The target is a toxin from Rhizobium.

Target sequence: MKRLIFSPKATLDIDQIYDYTEEMWSSEQAESYIFAIRDHCDALIAGTARGRTINGIKPGYLALVSGSHFIVYKDDARTVTIILILHRRMNIGSHL

Starting antibody Fv, numbered sequentially along each chain: VH: QVQLVQSGAEVKKPGESVKVSCKASGYNFTRHELHWVRQAPGQGLEWMGWILARYGSTQYNEKFKGRVTITADKSTSTAYMELSSLRSEDTAVYYCARRKGVGMYWGQGTTVTVSS VL: DIQMTQSPSSLSASVGDRVTITCKASQNIGYRLAWYQQKPGKAPKLLISSISFSRSGVPSRFSGSGSGTDFTLTISSLQPEDFATYFCQQTKSYPLTFGQGTKVEIK

A model of the two together, with the target as the first chain:
Amino acid sequence: MKRLIFSPKATLDIDQIYDYTEEMWSSEQAESYIFAIRDHCDALIAGTARGRTINGIKPGYLALVSGSHFIVYKDDARTVTIILILHRRMNIGSHL
Amino acid sequence: QVQLVQSGAEVKKPGESVKVSCKASGYNFTRHELHWVRQAPGQGLEWMGWILARYGSTQYNEKFKGRVTITADKSTSTAYMELSSLRSEDTAVYYCARRKGVGMYWGQGTTVTVSS
Amino acid sequence: DIQMTQSPSSLSASVGDRVTITCKASQNIGYRLAWYQQKPGKAPKLLISSISFSRSGVPSRFSGSGSGTDFTLTISSLQPEDFATYFCQQTKSYPLTFGQGTKVEIK
Repeated sequence: MKRLIFSPKATLDIDQIYDYTEEMWSSEQAESYIFAIRDHCDALIAGTARGRTINGIKPGYLALVSGSHFIVYKDDARTVTIILILHRRMNIGSHL
Repeated sequence: QVQLVQSGAEVKKPGESVKVSCKASGYNFTRHELHWVRQAPGQGLEWMGWILARYGSTQYNEKFKGRVTITADKSTSTAYMELSSLRSEDTAVYYCARRKGVGMYWGQGTTVTVSS
Repeated sequence: DIQMTQSPSSLSASVGDRVTITCKASQNIGYRLAWYQQKPGKAPKLLISSISFSRSGVPSRFSGSGSGTDFTLTISSLQPEDFATYFCQQTKSYPLTFGQGTKVEIK
């Protein structure tokens, strides 16, 4: 099974998503949302999910949907690196 | 920057009480659980209880039944843990910790020594 | 109460070794597990959770895996600063409980 790595940017994004969700709804909803993100990341390394290319991202990067967000990652021989996590209504090119 | 700064070391005699403070900064103190955990010398970590200052809600580990009281002062963003009827077995480092999701972020610890 | 059992209690390893520490919960806790590093005289430091809330300053050589009842902390290439005691903690239900700790020592 490939190693799962979170970039510093992805870690910050997860913290910000947690804080936003907690402020807008609840700690319980924030936890549940972040658990779903982790489930999707685990599925990438298990081979049971795969993202797709989307317009405006760097070649070699893929995007997987989790709720209202894209999980942007690269998939190497032994690692999956989570690069960042974007809200789906954002212009992806302006962040990559 | 999130910080939890605890009061200084205490030396107590059996039967006395101790009150440890934990001043929080860098986050919304009232919206997050503030926990107390202790560690006796050479031992593991033991959860004592928590407070949610927004509502004054508390929950305690039954092991400490009736001996621990956790309070908070919202105006100073400070939590307190008071442990009464001290015994030599209560000699430990006492930590406050802020819970965020699954994990916790810890204060520097307060050494409490109970000796006759 | 949910009991947390760590394995091993201690280990000796050399710089560069791959180290694996396991934690078993007595009940299903889903993803509600955190790993801490503690050096002598210091407070525990959050390393990683099953959710991968990696903190700024936690090296990529630390990784966590597992869900439900069986969890693993892996250090892919042990460094001199990694000699410490490691604890797991469940946060599913009260009382919150910790593993007994795993002391990682220089061989």

All structures and binding effects described here are computed predictions, not measurements.

## Candidate 1

Is combining heavy-chain Gly101 to Ile with light-chain Ile51 to Leu and Phe53 to Leu an upgrade or a downgrade for binding? Neither; it is predicted to be a sideways move. Neither antibody can be placed reliably on the target, leaving no contacts to compare. The starting design remains the reference, the best so far, on which each candidate is built.

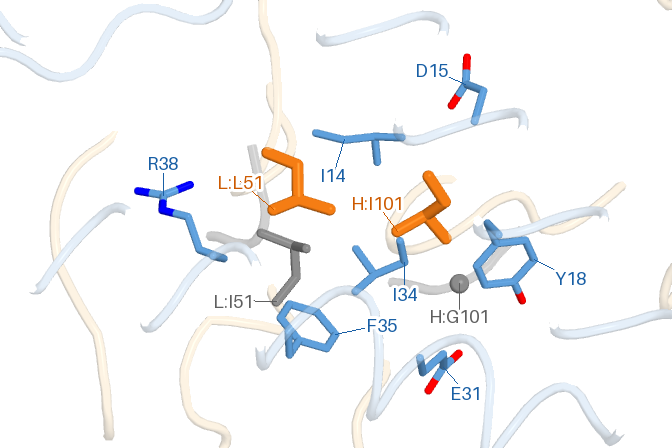
Heavy-chain Gly101 to Ile and light-chain Ile51 to Leu (old side chains gray, new orange), with target residues including Tyr18 and Phe35 in blue. In every panel, a dashed line is a polar contact in that particular model; the discussion ignores those that don't recur across predictions.

## Candidate 2

Would heavy-chain His32 to Ala strengthen the antibody's grip? Yes, predicted binding strengthens, and this becomes the reference. The antibody now has a credible placement, with Ala32, in its first heavy-chain loop, just grazing target Glu22. The bulkier histidine may have hindered that approach.

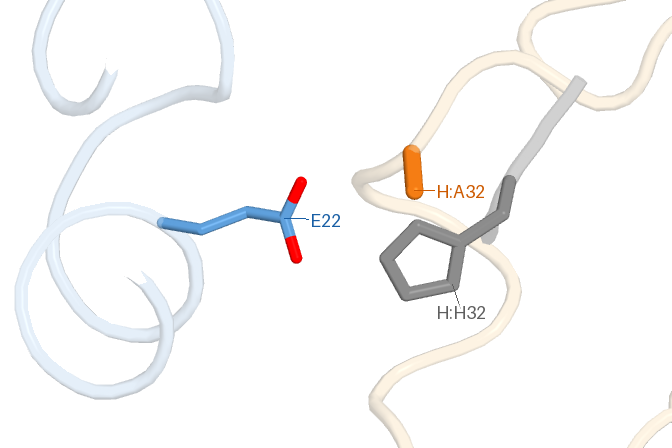
Heavy-chain His32 to Ala, beside target Glu22.

## Candidate 3

What does heavy-chain Arg31 to Ala do to complex formation? It is predicted to favour it, and the substitution is kept. Arginine lay against target Glu22 and Glu23 and hydrogen-bonded to the backbone of Glu23 and Trp25; alanine retains only the Glu22 contact. However, new hydrogen bonds link heavy-chain Arg54 to the target's Glu23 backbone and light-chain Ser50's neighbour Ser52 to target Arg38, suggesting a better overall fit.

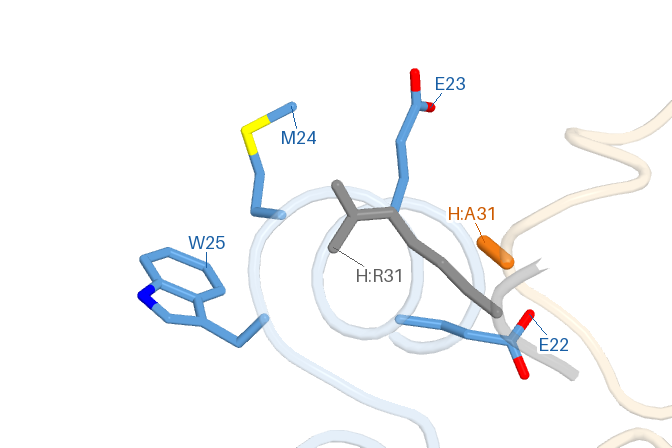
Heavy-chain Arg31 to Ala, with target Glu22, Glu23 and Trp25.

## Candidate 4

Is light-chain Phe53 to Met an upgrade or a downgrade? A predicted downgrade. From the second light-chain loop, phenylalanine rests against target Phe6 and Arg38. Methionine keeps Phe6 and reaches Thr11 and Ile14, but loses Arg38. Heavy-chain contacts also rearrange, so the cause may not be purely local.

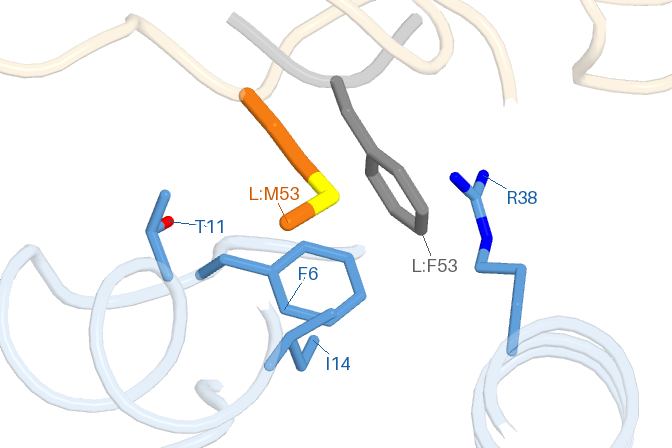
Light-chain Phe53 to Met, with target Phe6, Thr11, Ile14 and Arg38.

## Candidate 5

Would heavy-chain Ala32 to Lys and Lys100 to Tyr, plus light-chain Phe53 to Tyr, tighten the grip? No, predicted binding is far weaker, with no reliable placement. Losing the salt bridges from Lys100, in the third heavy-chain loop, to target Asp15 and Asp19 could matter, but the substitutions' effects cannot be separated.

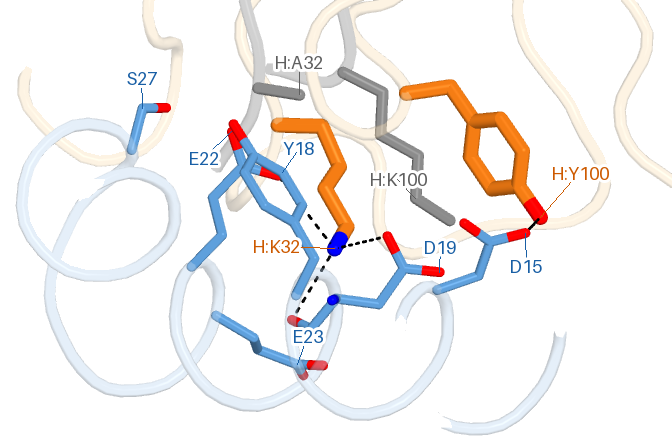
Heavy-chain Lys100 to Tyr and Ala32 to Lys, with target Asp15, Asp19 and Glu22.

## Candidate 6

How does light-chain Phe53 to Leu affect complex formation? It is predicted to disfavour it. Leucine keeps target Phe6 but, like methionine, loses Arg38. Being hydrophobic seems insufficient; a flat aromatic ring may offer the arginine a better surface.

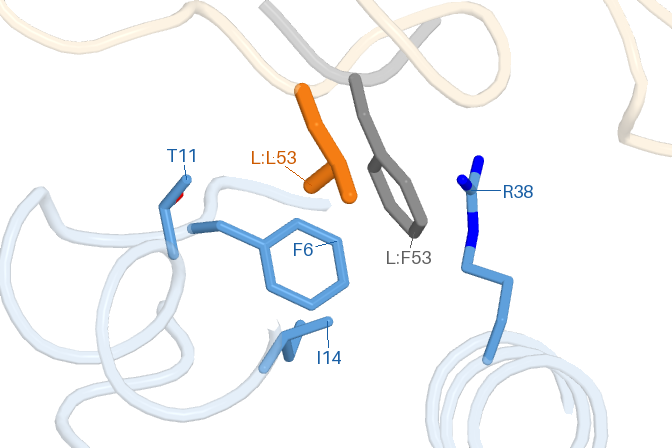
Light-chain Phe53 to Leu, with target Phe6 and Arg38.

## Candidate 7

Is heavy-chain Val102 to Ser a step up or down for binding? Neither, in the prediction, so the reference stands. This third-loop position trades valine's contact with target Phe35 for a faint brush with Glu31, suggesting that the hydrophobic contact is dispensable.

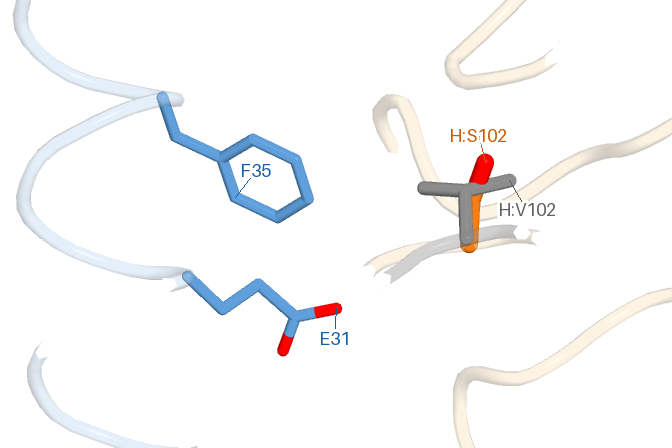
Heavy-chain Val102 to Ser, with target Glu31 and Phe35.

## Candidate 8

Would light-chain Ser50 to Arg strengthen binding? No, the modelled grip weakens sharply, and no convincing complex emerges. Ser50 hydrogen-bonds through its backbone to target Arg38. A long, positive side chain here could both crowd and repel that arginine.

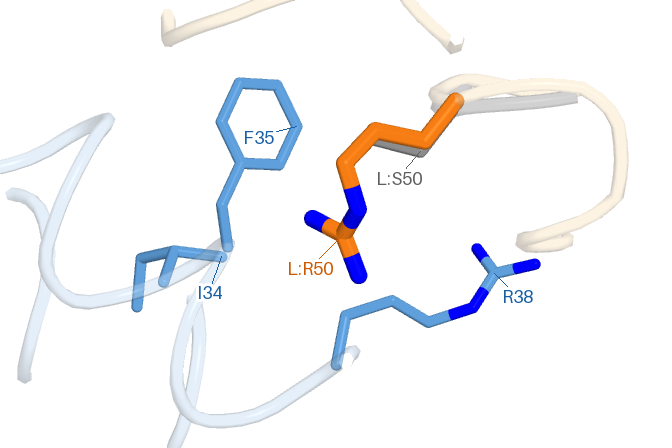
Light-chain Ser50 to Arg, overlaid on the reference's pose, with target Ile34, Phe35 and Arg38.

## Candidate 9

What happens to complex formation with heavy-chain Gly101 to Ile and Val102 to Ser, plus light-chain Gly30 to Arg? It is predicted to be favoured, and all three join the reference.

Ile101 leans against target Tyr18, replacing glycine's backbone hydrogen bond. Ser102 gives up target Phe35 and hydrogen-bonds through its backbone to Glu31. In the first light-chain loop, Arg30 forms a salt bridge to target Asp39 where glycine had no lasting contact. Serine alone was neutral, which points toward the other substitutions or the combination.

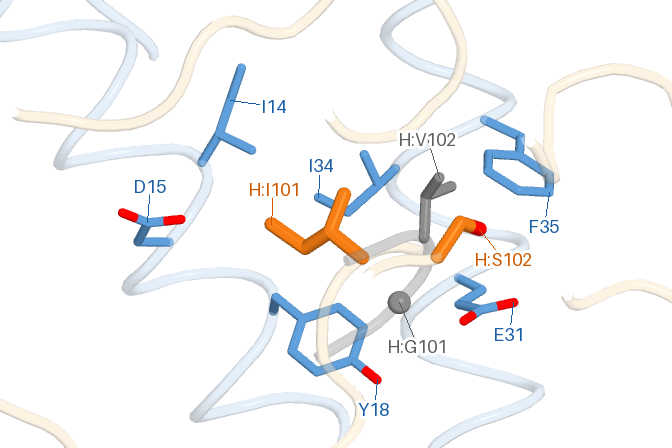
Heavy-chain Gly101 to Ile and Val102 to Ser, with target Tyr18, Glu31 and Phe35.

## Candidate 10

Is heavy-chain Ala32 to His an upgrade or a downgrade? A large predicted downgrade. Alanine only skims target Glu22 and Ser27, while histidine presses against Glu22 and hydrogen-bonds to it. Yet light-chain Ser50 loses its bond to target Arg38, hinting that bulk here shifts the wider interface.

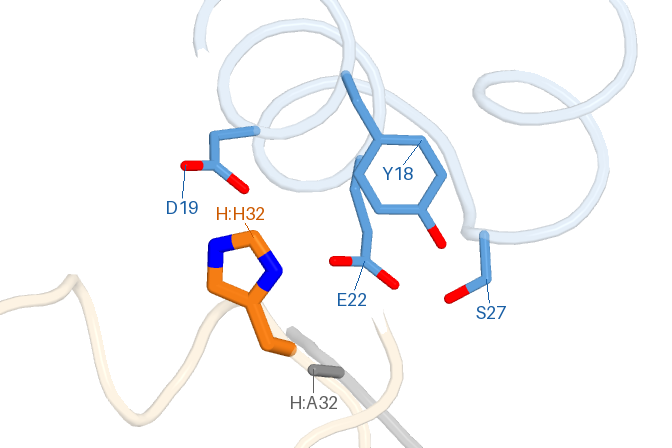
Heavy-chain Ala32 to His, with target Glu22 and Ser27.

## Candidate 11

Would heavy-chain Lys100 to Ile and Ser102 to Lys, plus light-chain Tyr31 to Leu, improve the grip? No, predicted binding falls steeply, and the placement becomes uncertain. Isoleucine cannot reproduce Lys100's salt bridge to target Asp19. Leucine lacks both Tyr31's ring, which lies against target Phe35, Arg38 and Asp39, and its capacity to hydrogen-bond to Asp39 and Asp42. Any of the three substitutions could contribute.

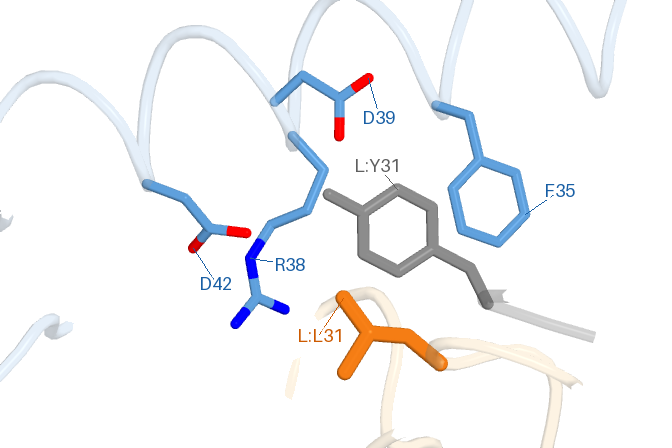
Light-chain Tyr31 to Leu, with target Phe35, Arg38, Asp39 and Asp42.

## Candidate 12

How does complex formation respond to heavy-chain Ala32 to Ile? It is predicted to be strongly disfavoured. Isoleucine makes fuller contact with target Glu22, and new interactions appear elsewhere, but light-chain Ser50 again loses its bond to target Arg38. Size looks like the shared problem.

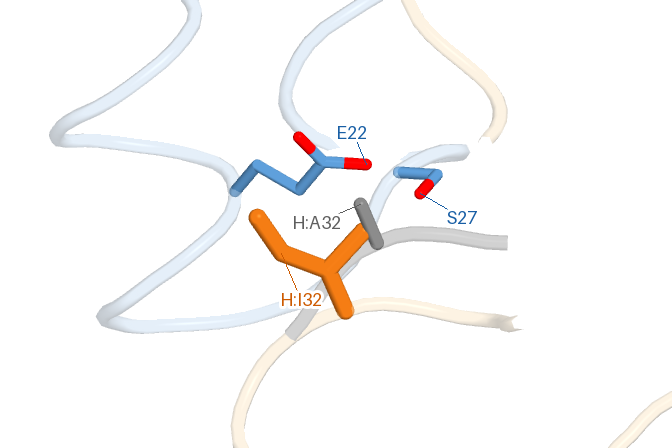
Heavy-chain Ala32 to Ile, with target Glu22 and Ser27.

## Candidate 13

Does light-chain Phe53 to Gln upgrade or downgrade binding? The prediction is a downgrade. In the current reference, the ring nestles against target Phe6, Ile14 and Arg38. Polar glutamine scarcely reaches Ile14, and seems poorly suited to this largely hydrophobic patch.

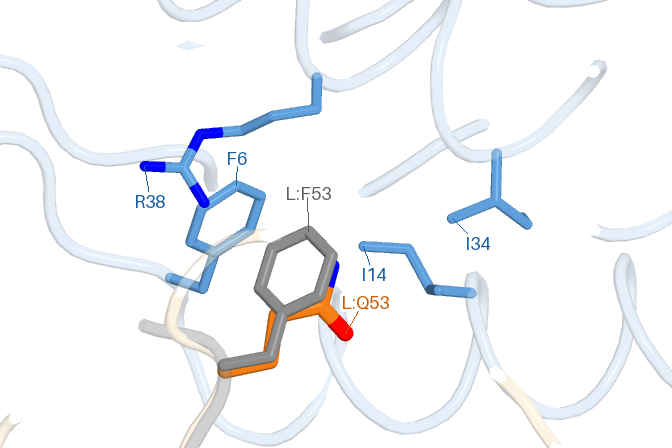
Light-chain Phe53 to Gln, with target Phe6, Ile14 and Arg38.

## Candidate 14

Would light-chain Arg32 to Ser strengthen the hold on the target? Yes, predicted binding improves, and this becomes the reference. Arginine, in the first light-chain loop, formed a salt bridge to target Glu31 and rested on Phe35; serine hardly meets either. These contacts do not explain the gain.

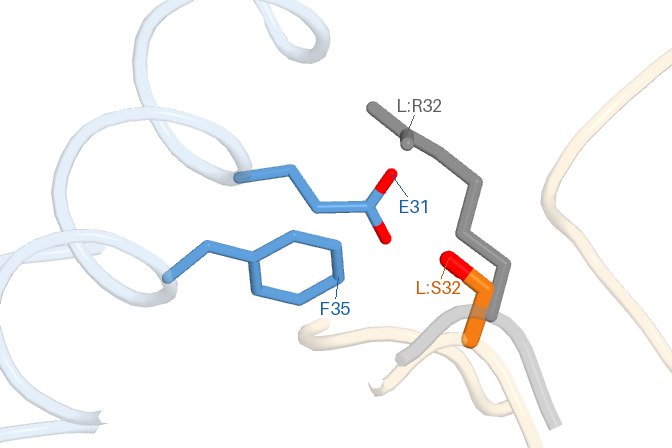
Light-chain Arg32 to Ser, with target Glu31 and Phe35.

## Candidate 15

On this reference, what does heavy-chain Ala32 to His do to complex formation? It is predicted to disfavour it. Histidine contacts target Asp19, Glu22 and Glu23, hydrogen-bonding to both glutamates. Meanwhile, heavy-chain Asn28 and Ser102 lose hydrogen bonds to target Glu23 and Glu31, respectively, which may outweigh the local gains.

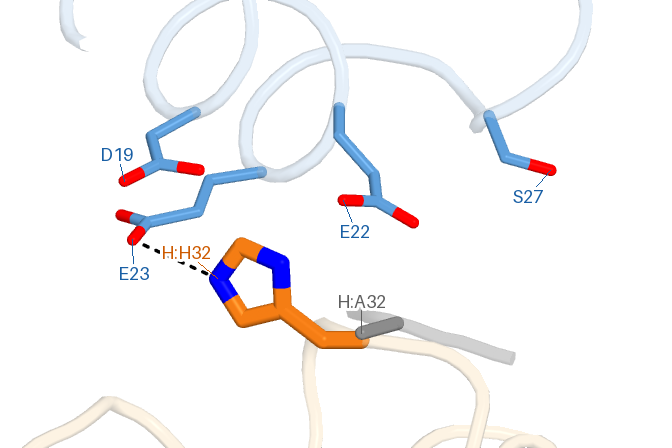
Heavy-chain Ala32 to His, with target Asp19, Glu22 and Glu23.

## Candidate 16

Is heavy-chain Ala32 to Arg an upgrade or a downgrade? A predicted downgrade. Arginine gains a salt bridge to target Glu22, but heavy-chain Arg98 loses its own, so the two may compete for one partner. Light-chain Tyr31 also loses its packing against target Asp39.

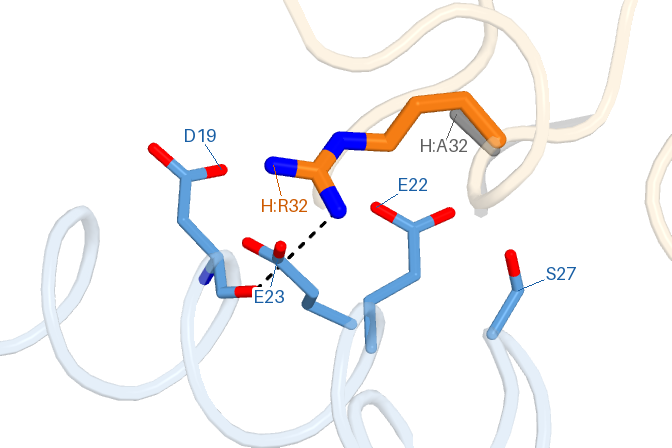
Heavy-chain Ala32 to Arg, with target Asp19, Glu22 and Glu23.

## Candidate 17

Would heavy-chain Asn28 to Asp and Arg99 to Lys, plus light-chain Ser32 to Leu, strengthen binding? No, the predicted grip is much weaker. Asp28 replaces a hydrogen bond to target Glu23 with a nearby like charge. Lys99 preserves the salt bridge to target Glu31, and Leu32 settles against Phe35. Heavy-chain Ile101 shifts from target Ile14 and Asp15 toward Glu31, Ile34 and Phe35. Repulsion is a plausible cause, though it is not tested alone.

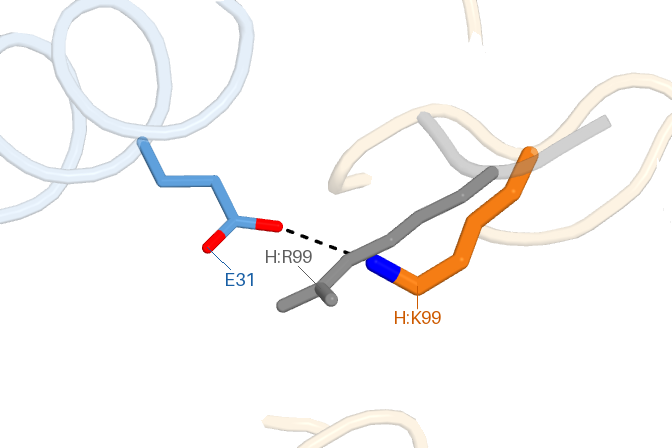
Heavy-chain Arg99 to Lys, beside target Glu31.

## The resulting design

Candidate 14 is the best overall, with far better predicted binding than the start and a confidently modelled interface. It carries heavy-chain Arg31 to Ala, His32 to Ala, Gly101 to Ile and Val102 to Ser, plus light-chain Gly30 to Arg and Arg32 to Ser.

Final sequence: VH: QVQLVQSGAEVKKPGESVKVSCKASGYNFTAAELHWVRQAPGQGLEWMGWILARYGSTQYNEKFKGRVTITADKSTSTAYMELSSLRSEDTAVYYCARRKISGMYWGQGTTVTVSS VL: DIQMTQSPSSLSASVGDRVTITCKASQNIRYSLAWYQQKPGKAPKLLISSISFSRSGVPSRFSGSGSGTDFTLTISSLQPEDFATYFCQQTKSYPLTFGQGTKVEIK

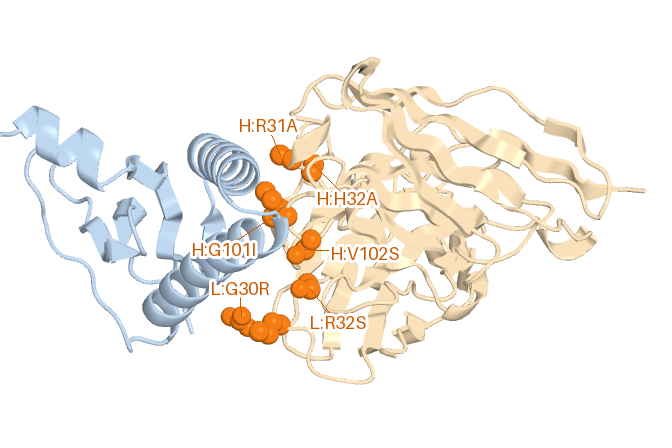
The final complex, with the target pale blue, the antibody pale orange and substituted side chains as orange spheres.

## What this target wants

The predictions favour well-placed positive charges facing the target's acidic helices. Heavy-chain Arg98 pairs with target Asp19 and Glu22, Arg99 with Glu31, and Lys100 with Asp19. Light-chain Arg30 and Arg55 pair with target Asp39 and Asp15, respectively.

They also favour light-chain aromatics: Phe53 against target Phe6, Ile14 and Arg38, and Tyr31 combining packing with hydrogen bonds. On the heavy chain, hydrophobic Ile101 covers target Ile14 and Tyr18, while neutral, polar Asn28 and Ser102 bond to target Glu23 and Glu31.

Small side chains fare best at heavy-chain positions 31 and 32 and light-chain position 32. The predictions argue against bulk at heavy-chain 32, even when it adds contacts, against arginine at light-chain 50, and against removing the ring at light-chain 53. More tentatively, they discourage negative charge at heavy-chain 28 and replacing heavy-chain Lys100.